# Minibinder variants against a bacterial 6-phosphogluconolactonase

The starting design was a 71-residue minibinder that laid its second strand alongside the N-terminal strand of the target, a bacterial 6-phosphogluconolactonase. All structures and binding outcomes here came from prediction, and none was measured.

Target sequence: MKLEIYIFSDSQQLPDTLSRDFRRSLEVQANAGGSVFVALSGGSTPRIFFERLAVPPYREEIPWKTVHFFWGDERCVPPDDRESNFKMANDAFLSHVAIPDNNIHRVMGENPPQSEVKRYENEIRNHVPLGTRGLPQFDWIFLGMGNDGHTASLFPGAITLLEKEALCVIAEHPTSGQKRISLTLPVINNAKRISFLVTGAEKATIVREILKKSPSSLNYPAAKVKPFNGVLEWYLDTSAAKGL

Starting binder: RVYIFHLSIKYNDDDDEEYEVDLEIIIYGDGDEAKEKFAQIKEGFEEFIKYDDDFEEIEFRPREYDDDDDF

Modelled complex:
């Protein structure tokens, strides 16, 4: 496994560096005549990255017709709800760039969860090419991490962490009971590239425990993200990295 | 300015399977602050690896680049 840790002392270098690499990666794939399949996250750190994509030079230079966006997780709410991961990405960049509507594959959080989890699995199967494990293989998955070490909507101690065959699961937020649709660990770990976008001092203890393999990290879903045959990246500010 | 620290780490997991991690740590920042952070992280990983029974083989390939270096 290749593990890369990027630490930024300047809050603007993280989104700038990630946006440059995102443009370059999409340009490489577009020049090869292929499409790029990307799963997005919610959260404040991914939002900063999305906002950078929405302005020059990235807005004009990224080959938006070659990328397909999916979500690693979504709240079971309408797409205009303030808690929707789609709404955040749409406001931050998707409505501001020349991406075809057919290339945006949102979780339809307004649908009944039992119906939507199956619909979204089929959406993934119909678009995302299979990898070597007979699973859909994303080119790039972006992940956040909660203060409890959860990622996507895979929460500590949840039975959904044990899923080995389904692409998606219905999850529940442990405190509020809010329903969510999440990719499973097998789908996440089948990706070619996985990037954690994690900032802030409140994350520092969990980041240290995961990256230094403390016994306490065994309870963190984020610590179970280990690409089968890909690259794992952590994008940190100095506050989140202070325990390293 | 960019500081790069590269480690190659081999260890056995709980199932006695040999596990290899190629770790690269890249620090973006200005001068002395980023250099101090790099030195702290490097020392911390060197100390962590030295005393952890789960690690069988450790290889360090540290590099440091100044502001004038291209990457």
């Amino acid at each position: 496994m290749k593990l890369e840790i990027y630490i930024f002392s300047d809050s603007q270098q993280l989104p700038d560096t990630l946006s440059r690499d995102f443009r370059r990666s999409l340009e490489v794939q577009a020049n090869a005549g292929g499409s790029v399949f990307v799963a997005l996250s919610g959260g404040s750190t991914p939002r900063i990255f999305f906002e950078r994509l929405a302005v020059p030079p990235y807005r004009e230079e990224i080959p938006w017709k070659t990328v397909h966006f999916f979500w690693g997780d979504e709240r079971c709410v309408p797409p205009d709800d303030r808690e929707s991961n789609f709404k955040m990405a749409n406001d931050a960049f998707l409505s501001h760039v020349a991406i075809p509507d057919n290339n945006i594959h949102r979780v339809m959080g307004e649908n009944p969860p039992q119906s939507e989890v199956k619909r979204y699995e089929n959406e993934i199967r119909n678009h995302v090419p299979l990898g070597t494990r007979g699973l859909p293989q994303f080119d790039w998955i972006f992940l956040g991490m909660g203060n409890d070490g959860h990622t996507a909507s895979l929460f500590p101690g949840a039975i959904t962490l044990l899923e080995k065959e389904a692409l998606c699961v219905i999850a529940e937020h442990p405190t509020s009971g809010q329903k969510r649709i999440s990719l499973t660990l097998p789908v996440i770990n089948n990706a070619k590239r996985i990037s954690f976008l994690v900032t802030g001092a409140e994350k520092a203890t969990i980041v240290r425990e995961i990256l230094k393999k403390s016994p306490s990290s065994l309870n963190y879903p984020a610590a179970k993200v280990k690409p089968f045959n890909g690259v794992l990246e952590w994008y940190l500010d100095t506050s989140a990295a202070k325990g390293l | 300015r960019v500081y790069i620290f590269h480690l190659s780490i081999k260890y056995n997991d709980d199932d006695d399977e040999e596990y290899e991690v190629d770790l690269e740590i890249i620090i973006y920042g200005d001068g002395d602050e980023a250099k101090e952070k790099f030195a702290q992280i490097k020392e911390g990983f060197e100390e962590f690896i030295k005393y952890d029974d789960d690690f069988e083989e450790i290889e360090f390939r540290p590099r440091e680049y100044d502001d004038d270096d291209d990457f």

Binder residues 20 to 28 ran along target Met1 to Ser9, joined by backbone hydrogen bonds and hydrophobic packing. From the binder's helix, Ile41 touched target Leu244, while Phe45 and Phe48 rested against target Lys212. Each variant was compared with its parent, the best design up to that point.

## 1. Val21Ile and Ile27Lys

The modeled complex suggested that Val21Ile with Ile27Lys loosened binding, so the parent was kept. Binder Val21 had packed against target Met1 and Leu3, and Ile27 against target Ile7. The variant could not be placed reliably. A charged lysine beside that isoleucine was the likelier problem, though neither mutation was tried alone.

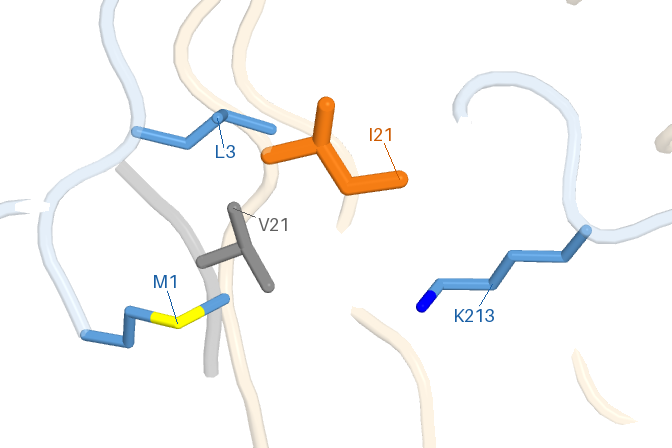
Val21Ile, overlaid on the parent's pose near target Met1, Leu3 and Lys213, with the old side chain gray, the new one orange and target residues blue. In every panel, a dashed line is a polar contact in that particular model; the description keeps to bonds found in a majority of the models.

## 2. Leu23Lys and Gly29His

With Leu23Lys and Gly29His, binding was expected to fall far below the parent's, and both were dropped. Binder Leu23 had lain against target Leu3 and Ile5, while Gly29 grazed target Ser9 and Gln13. No dependable pose emerged. Lysine may have been too long and charged for its hydrophobic neighbors, or histidine too bulky.

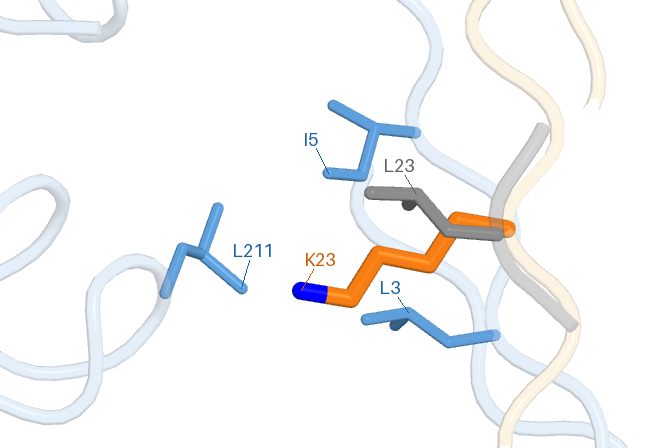
Leu23Lys beside target Leu3, Ile5 and Leu211.

## 3. Tyr28Leu and Gly44Asp

Tyr28Leu with Gly44Asp weakened predicted affinity, and the parent stayed. Binder Tyr28 had packed against target Phe8 and Thr17, and Gly44 had only brushed target Lys212. The pose became uncertain, leaving no contacts to distinguish the loss of a ring from the arrival of a charge.

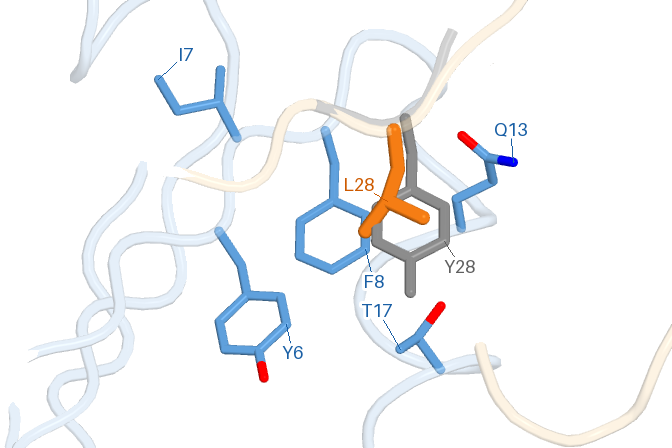
Tyr28Leu near target Tyr6, Phe8 and Thr17.

## 4. Leu23Met and Tyr28Leu

Predicted affinity after Leu23Met and Tyr28Leu stood above the parent's, and this variant became the parent. Binder Met23 still touched target Leu3 and Ile5. Leu28 kept its backbone bonds and packed against target Tyr6 and Phe8, while binder Gly29 gained a bond to target Gln13. Leucine could evidently serve here, casting suspicion on Asp44 in variant 3, although Met23 might have compensated.

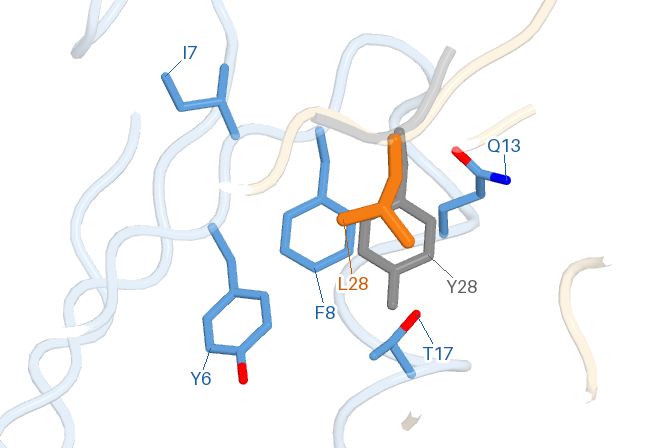
Tyr28Leu among target Tyr6, Ile7, Phe8 and Gln13.

## 5. Asp14Gly, Glu24Ser, Leu28Pro and Phe55Ile

The model suggested that Asp14Gly, Glu24Ser, Leu28Pro and Phe55Ile left binding about unchanged, so the parent was retained. Binder Ser24 removed a negative charge near target Glu4. Pro28, which has no amide hydrogen, lost the backbone bonds to target Ile7 and Ser9 but still touched Phe8. Those effects may have canceled, since binder positions 14 and 55 had little or no contact.

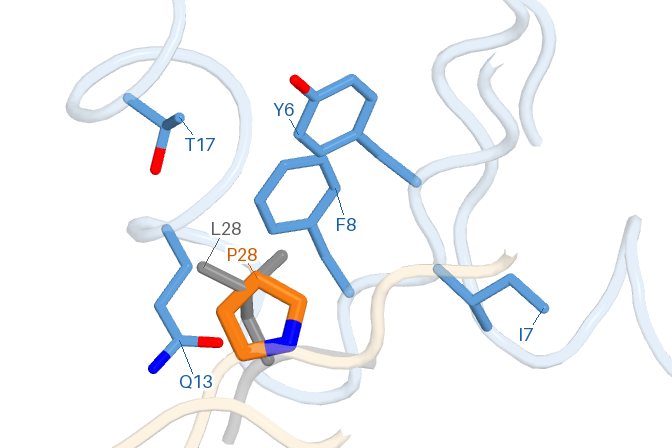
Leu28Pro near target Tyr6, Ile7 and Phe8.

## 6. Asp22Leu and Ile41Tyr

Once Asp22Leu and Ile41Tyr were introduced, binding was expected to decrease sharply, and neither was kept. Binder Asp22 had paired through its backbone with target Met1 and Leu3, and Ile41 had packed against target Leu244. The variant found no convincing pose. Tyrosine may have crowded the helix contact, but the two effects were not separated.

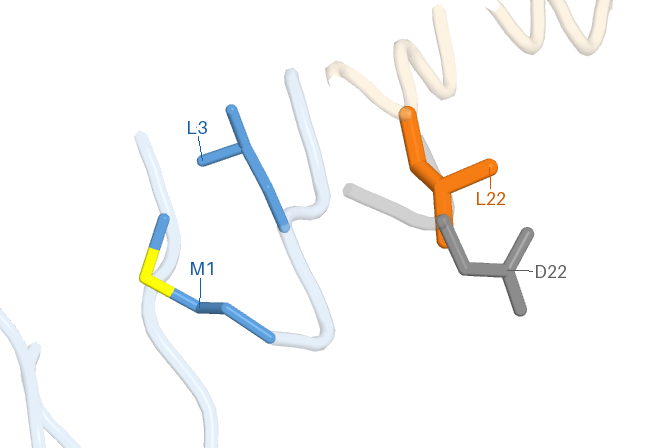
Asp22Leu, overlaid on the parent's pose beside target Met1 and Leu3.

## 7. Met23Phe

Met23Phe alone greatly weakened predicted affinity and was discarded. Binder Met23 had fitted against target Leu3 and Ile5, whereas the phenylalanine variant could not be docked with confidence. Both side chains are hydrophobic, so the rigid ring probably needed more room than was available.

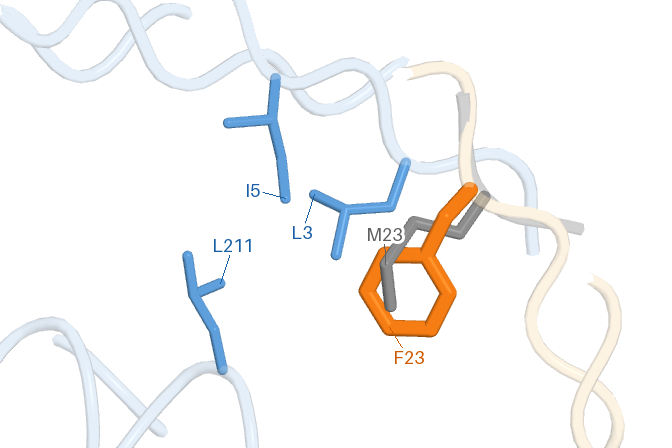
Met23Phe beside target Leu3, Ile5 and Leu211.

## 8. Asp14Glu and Gly44Lys

Predicted affinity after Asp14Glu and Gly44Lys stood below that of the parent, which was kept. Binder Glu14 made no lasting contact. Lys44 bonded to the backbone of target Lys242 and touched Leu244, but binder Leu28 lost its packing against target Tyr6. A long, positive side chain near target Lys212 may have cost more than its contacts returned.

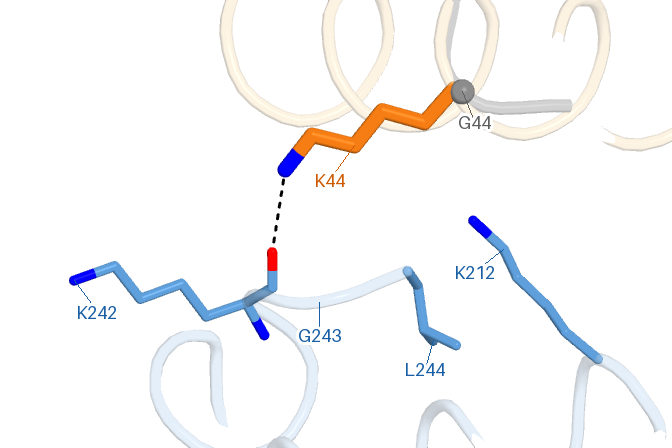
Gly44Lys near target Lys212, Lys242 and Leu244.

## 9. Glu24Ser, Lys37Ile, Gly44Ser and Phe71Arg

The modeled complex suggested that Glu24Ser, Lys37Ile, Gly44Ser and Phe71Arg tightened binding, and all were carried forward. Binder Ser24 preserved the strand pairing without a like charge near target Glu4. Ser44 hydrogen-bonded to target Lys212 and the Leu244 backbone. Ile37 gave up contact with target Ala241, and Arg71 with target Tyr6 and Thr17. The serines offered the most plausible explanation, though neither was isolated.

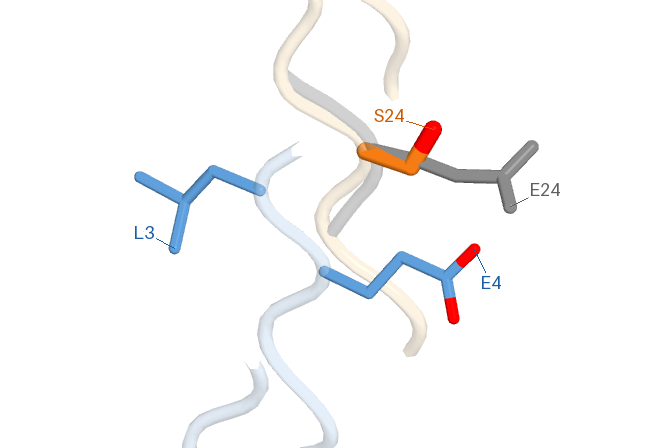
Glu24Ser beside target Leu3 and Glu4.

## 10. Gly29Glu and Arg71Val

With Gly29Glu and Arg71Val, binding was expected to drop steeply, so the parent remained. Binder Glu29 bonded to target Ser9, but the bond to Gln13 disappeared, as did binder Leu28's backbone bonds to that serine. Val71 lost only a glancing contact with target Arg24. Replacing glycine probably disturbed the strand's end, consistent with variant 2.

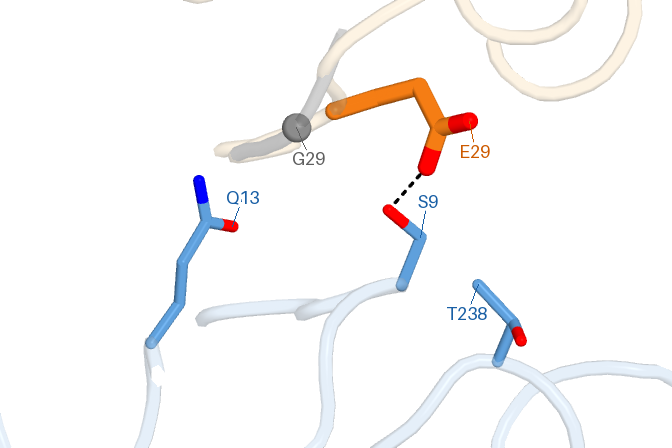
Gly29Glu near target Ser9, Gln13 and Thr238.

## 11. Ile27Val and Phe45Trp

Ile27Val with Phe45Trp improved predicted affinity and supplied the next parent. Binder Val27 still packed against target Ile7. Trp45 retained the contact with target Lys212 and also reached Leu244, while binder Leu28 regained target Tyr6. The broader ring may have covered more nonpolar surface, although the smaller valine could also have helped.

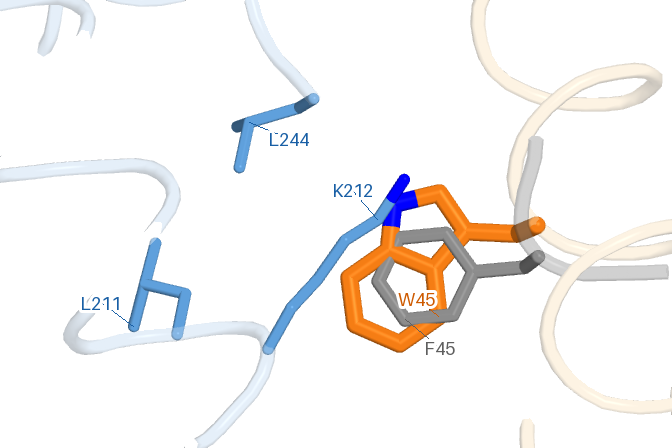
Phe45Trp near target Leu211, Lys212 and Leu244.

## 12. Asp22Gln and Ile37Thr

Predicted affinity after Asp22Gln and Ile37Thr exceeded the parent's, and both were adopted. Binder Gln22 kept backbone pairing with target Leu3 but not Met1. Ile37 had come to pack against target Thr238, which Thr37 only grazed. Target Lys213 gained a hydrogen bond with binder Lys10's backbone and a salt bridge with binder Asp54, suggesting a favorable shift in seating.

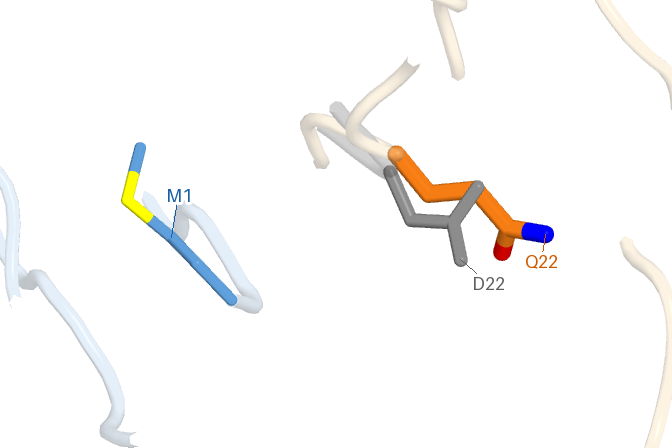
Asp22Gln beside target Met1.

## 13. Thr37Ile

The model suggested that the reversion Thr37Ile loosened binding, so threonine stayed. Binder Ile37 packed against target Ser9 and Thr238, yet binder Lys10 and Asp54 lost their bonds to target Lys213. This isolated a preference for threonine, perhaps because the smaller, polar residue let the binder settle toward that lysine.

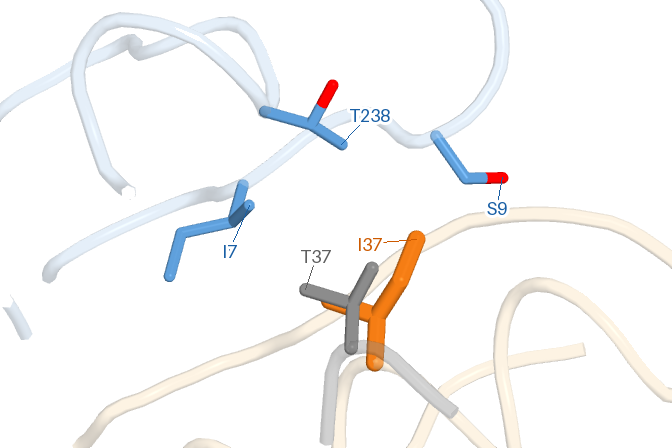
Thr37Ile near target Ile7, Ser9 and Thr238.

## 14. Asp67Glu and Asp70Arg

With Asp67Glu and Asp70Arg, binding was expected to stay roughly level, and the parent was kept. Neither binder aspartate had held a steady contact. Glu67 formed a salt bridge with target Arg20, and Arg70 formed one with target Asp21 and bonded to Tyr6. Such pairs on a presumably mobile tail may have gained little over contact with water.

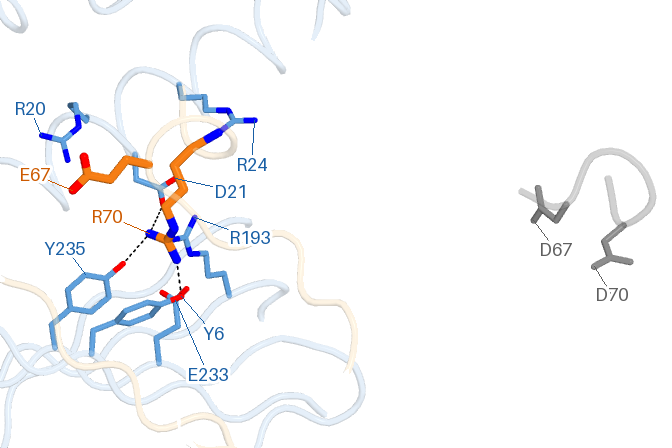
Asp67Glu and Asp70Arg near target Tyr6, Arg20 and Asp21, with the parent overlaid on the new pose.

## 15. Lys10Tyr, Glu33Leu, Ala34Asn and Ser44Tyr

Lys10Tyr, Glu33Leu, Ala34Asn and Ser44Tyr together weakened predicted affinity severely, and none was retained. Binder Leu33 still touched target Ser9, and Asn34 bonded to it. However, Tyr44 traded hydrogen bonds to target Lys212 and Leu244 for packing, and binder Trp45 lost that leucine. Binder positions 10 and 54 also released target Lys213. Crowding by Tyr44 was one plausible cause among several.

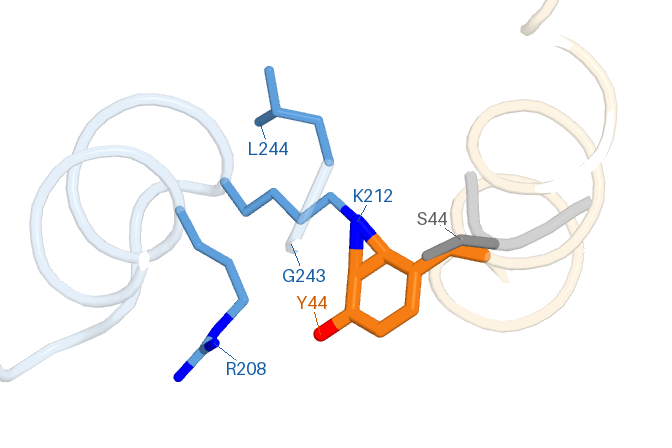
Ser44Tyr near target Arg208, Lys212 and Leu244.

## 16. Met23Ser

Predicted affinity after Met23Ser stood above the parent's, and the mutation was kept. Binder Ser23 touched target Leu3 but no longer Ile5, so the contacts alone did not explain the gain. Given the lysine and phenylalanine results, a small side chain may have eased a tight fit.

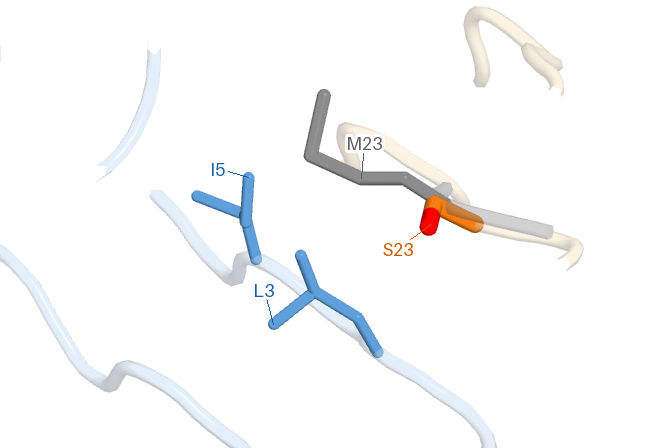
Met23Ser beside target Leu3 and Ile5.

## The resulting design

Variant 16 was the best overall, with a confidently modeled interface and predicted binding far above that of the start. It carried Asp22Gln, Leu23Ser, Glu24Ser, Ile27Val, Tyr28Leu, Lys37Thr, Gly44Ser, Phe45Trp and Phe71Arg.

Final binder: RVYIFHLSIKYNDDDDEEYEVQSSIIVLGDGDEAKETFAQIKESWEEFIKYDDDFEEIEFRPREYDDDDDR

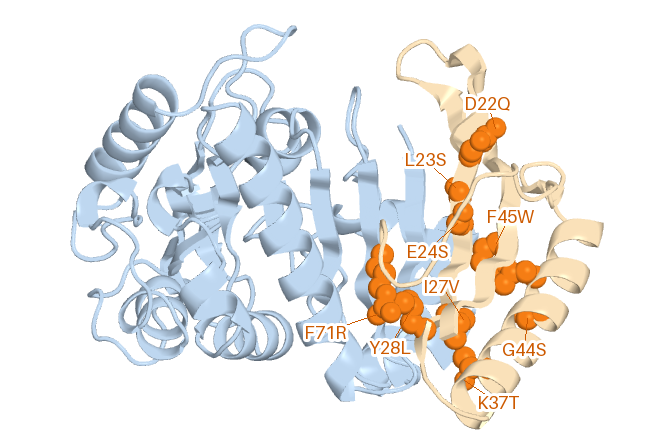
The final complex, with the target pale blue, the binder pale orange and side chains changed from the start as orange spheres.

## What the predictions favored

The predictions favored backbone pairing of binder positions 24, 26 and 28 with target Leu3 through Ser9, supported by aliphatic side chains at 25 to 28. Binder position 23 did best with small serine, 24 with a neutral residue beside target Glu4, and 29 with glycine.

On the binder's helix, they favored threonine over isoleucine at 37, a small hydrogen-bonding residue at 44, and aromatics at 45 and 48 against target Lys212. Binder Lys10's backbone and acidic Asp54 held target Lys213.

Bulk at binder position 23 was clearly disfavored. Lysine at 27, larger residues at 29, tyrosine at 41, and charged or bulky residues at 44 also looked worth avoiding, though each was seen only alongside other mutations. Extra salt bridges from the tail brought no clear predicted benefit.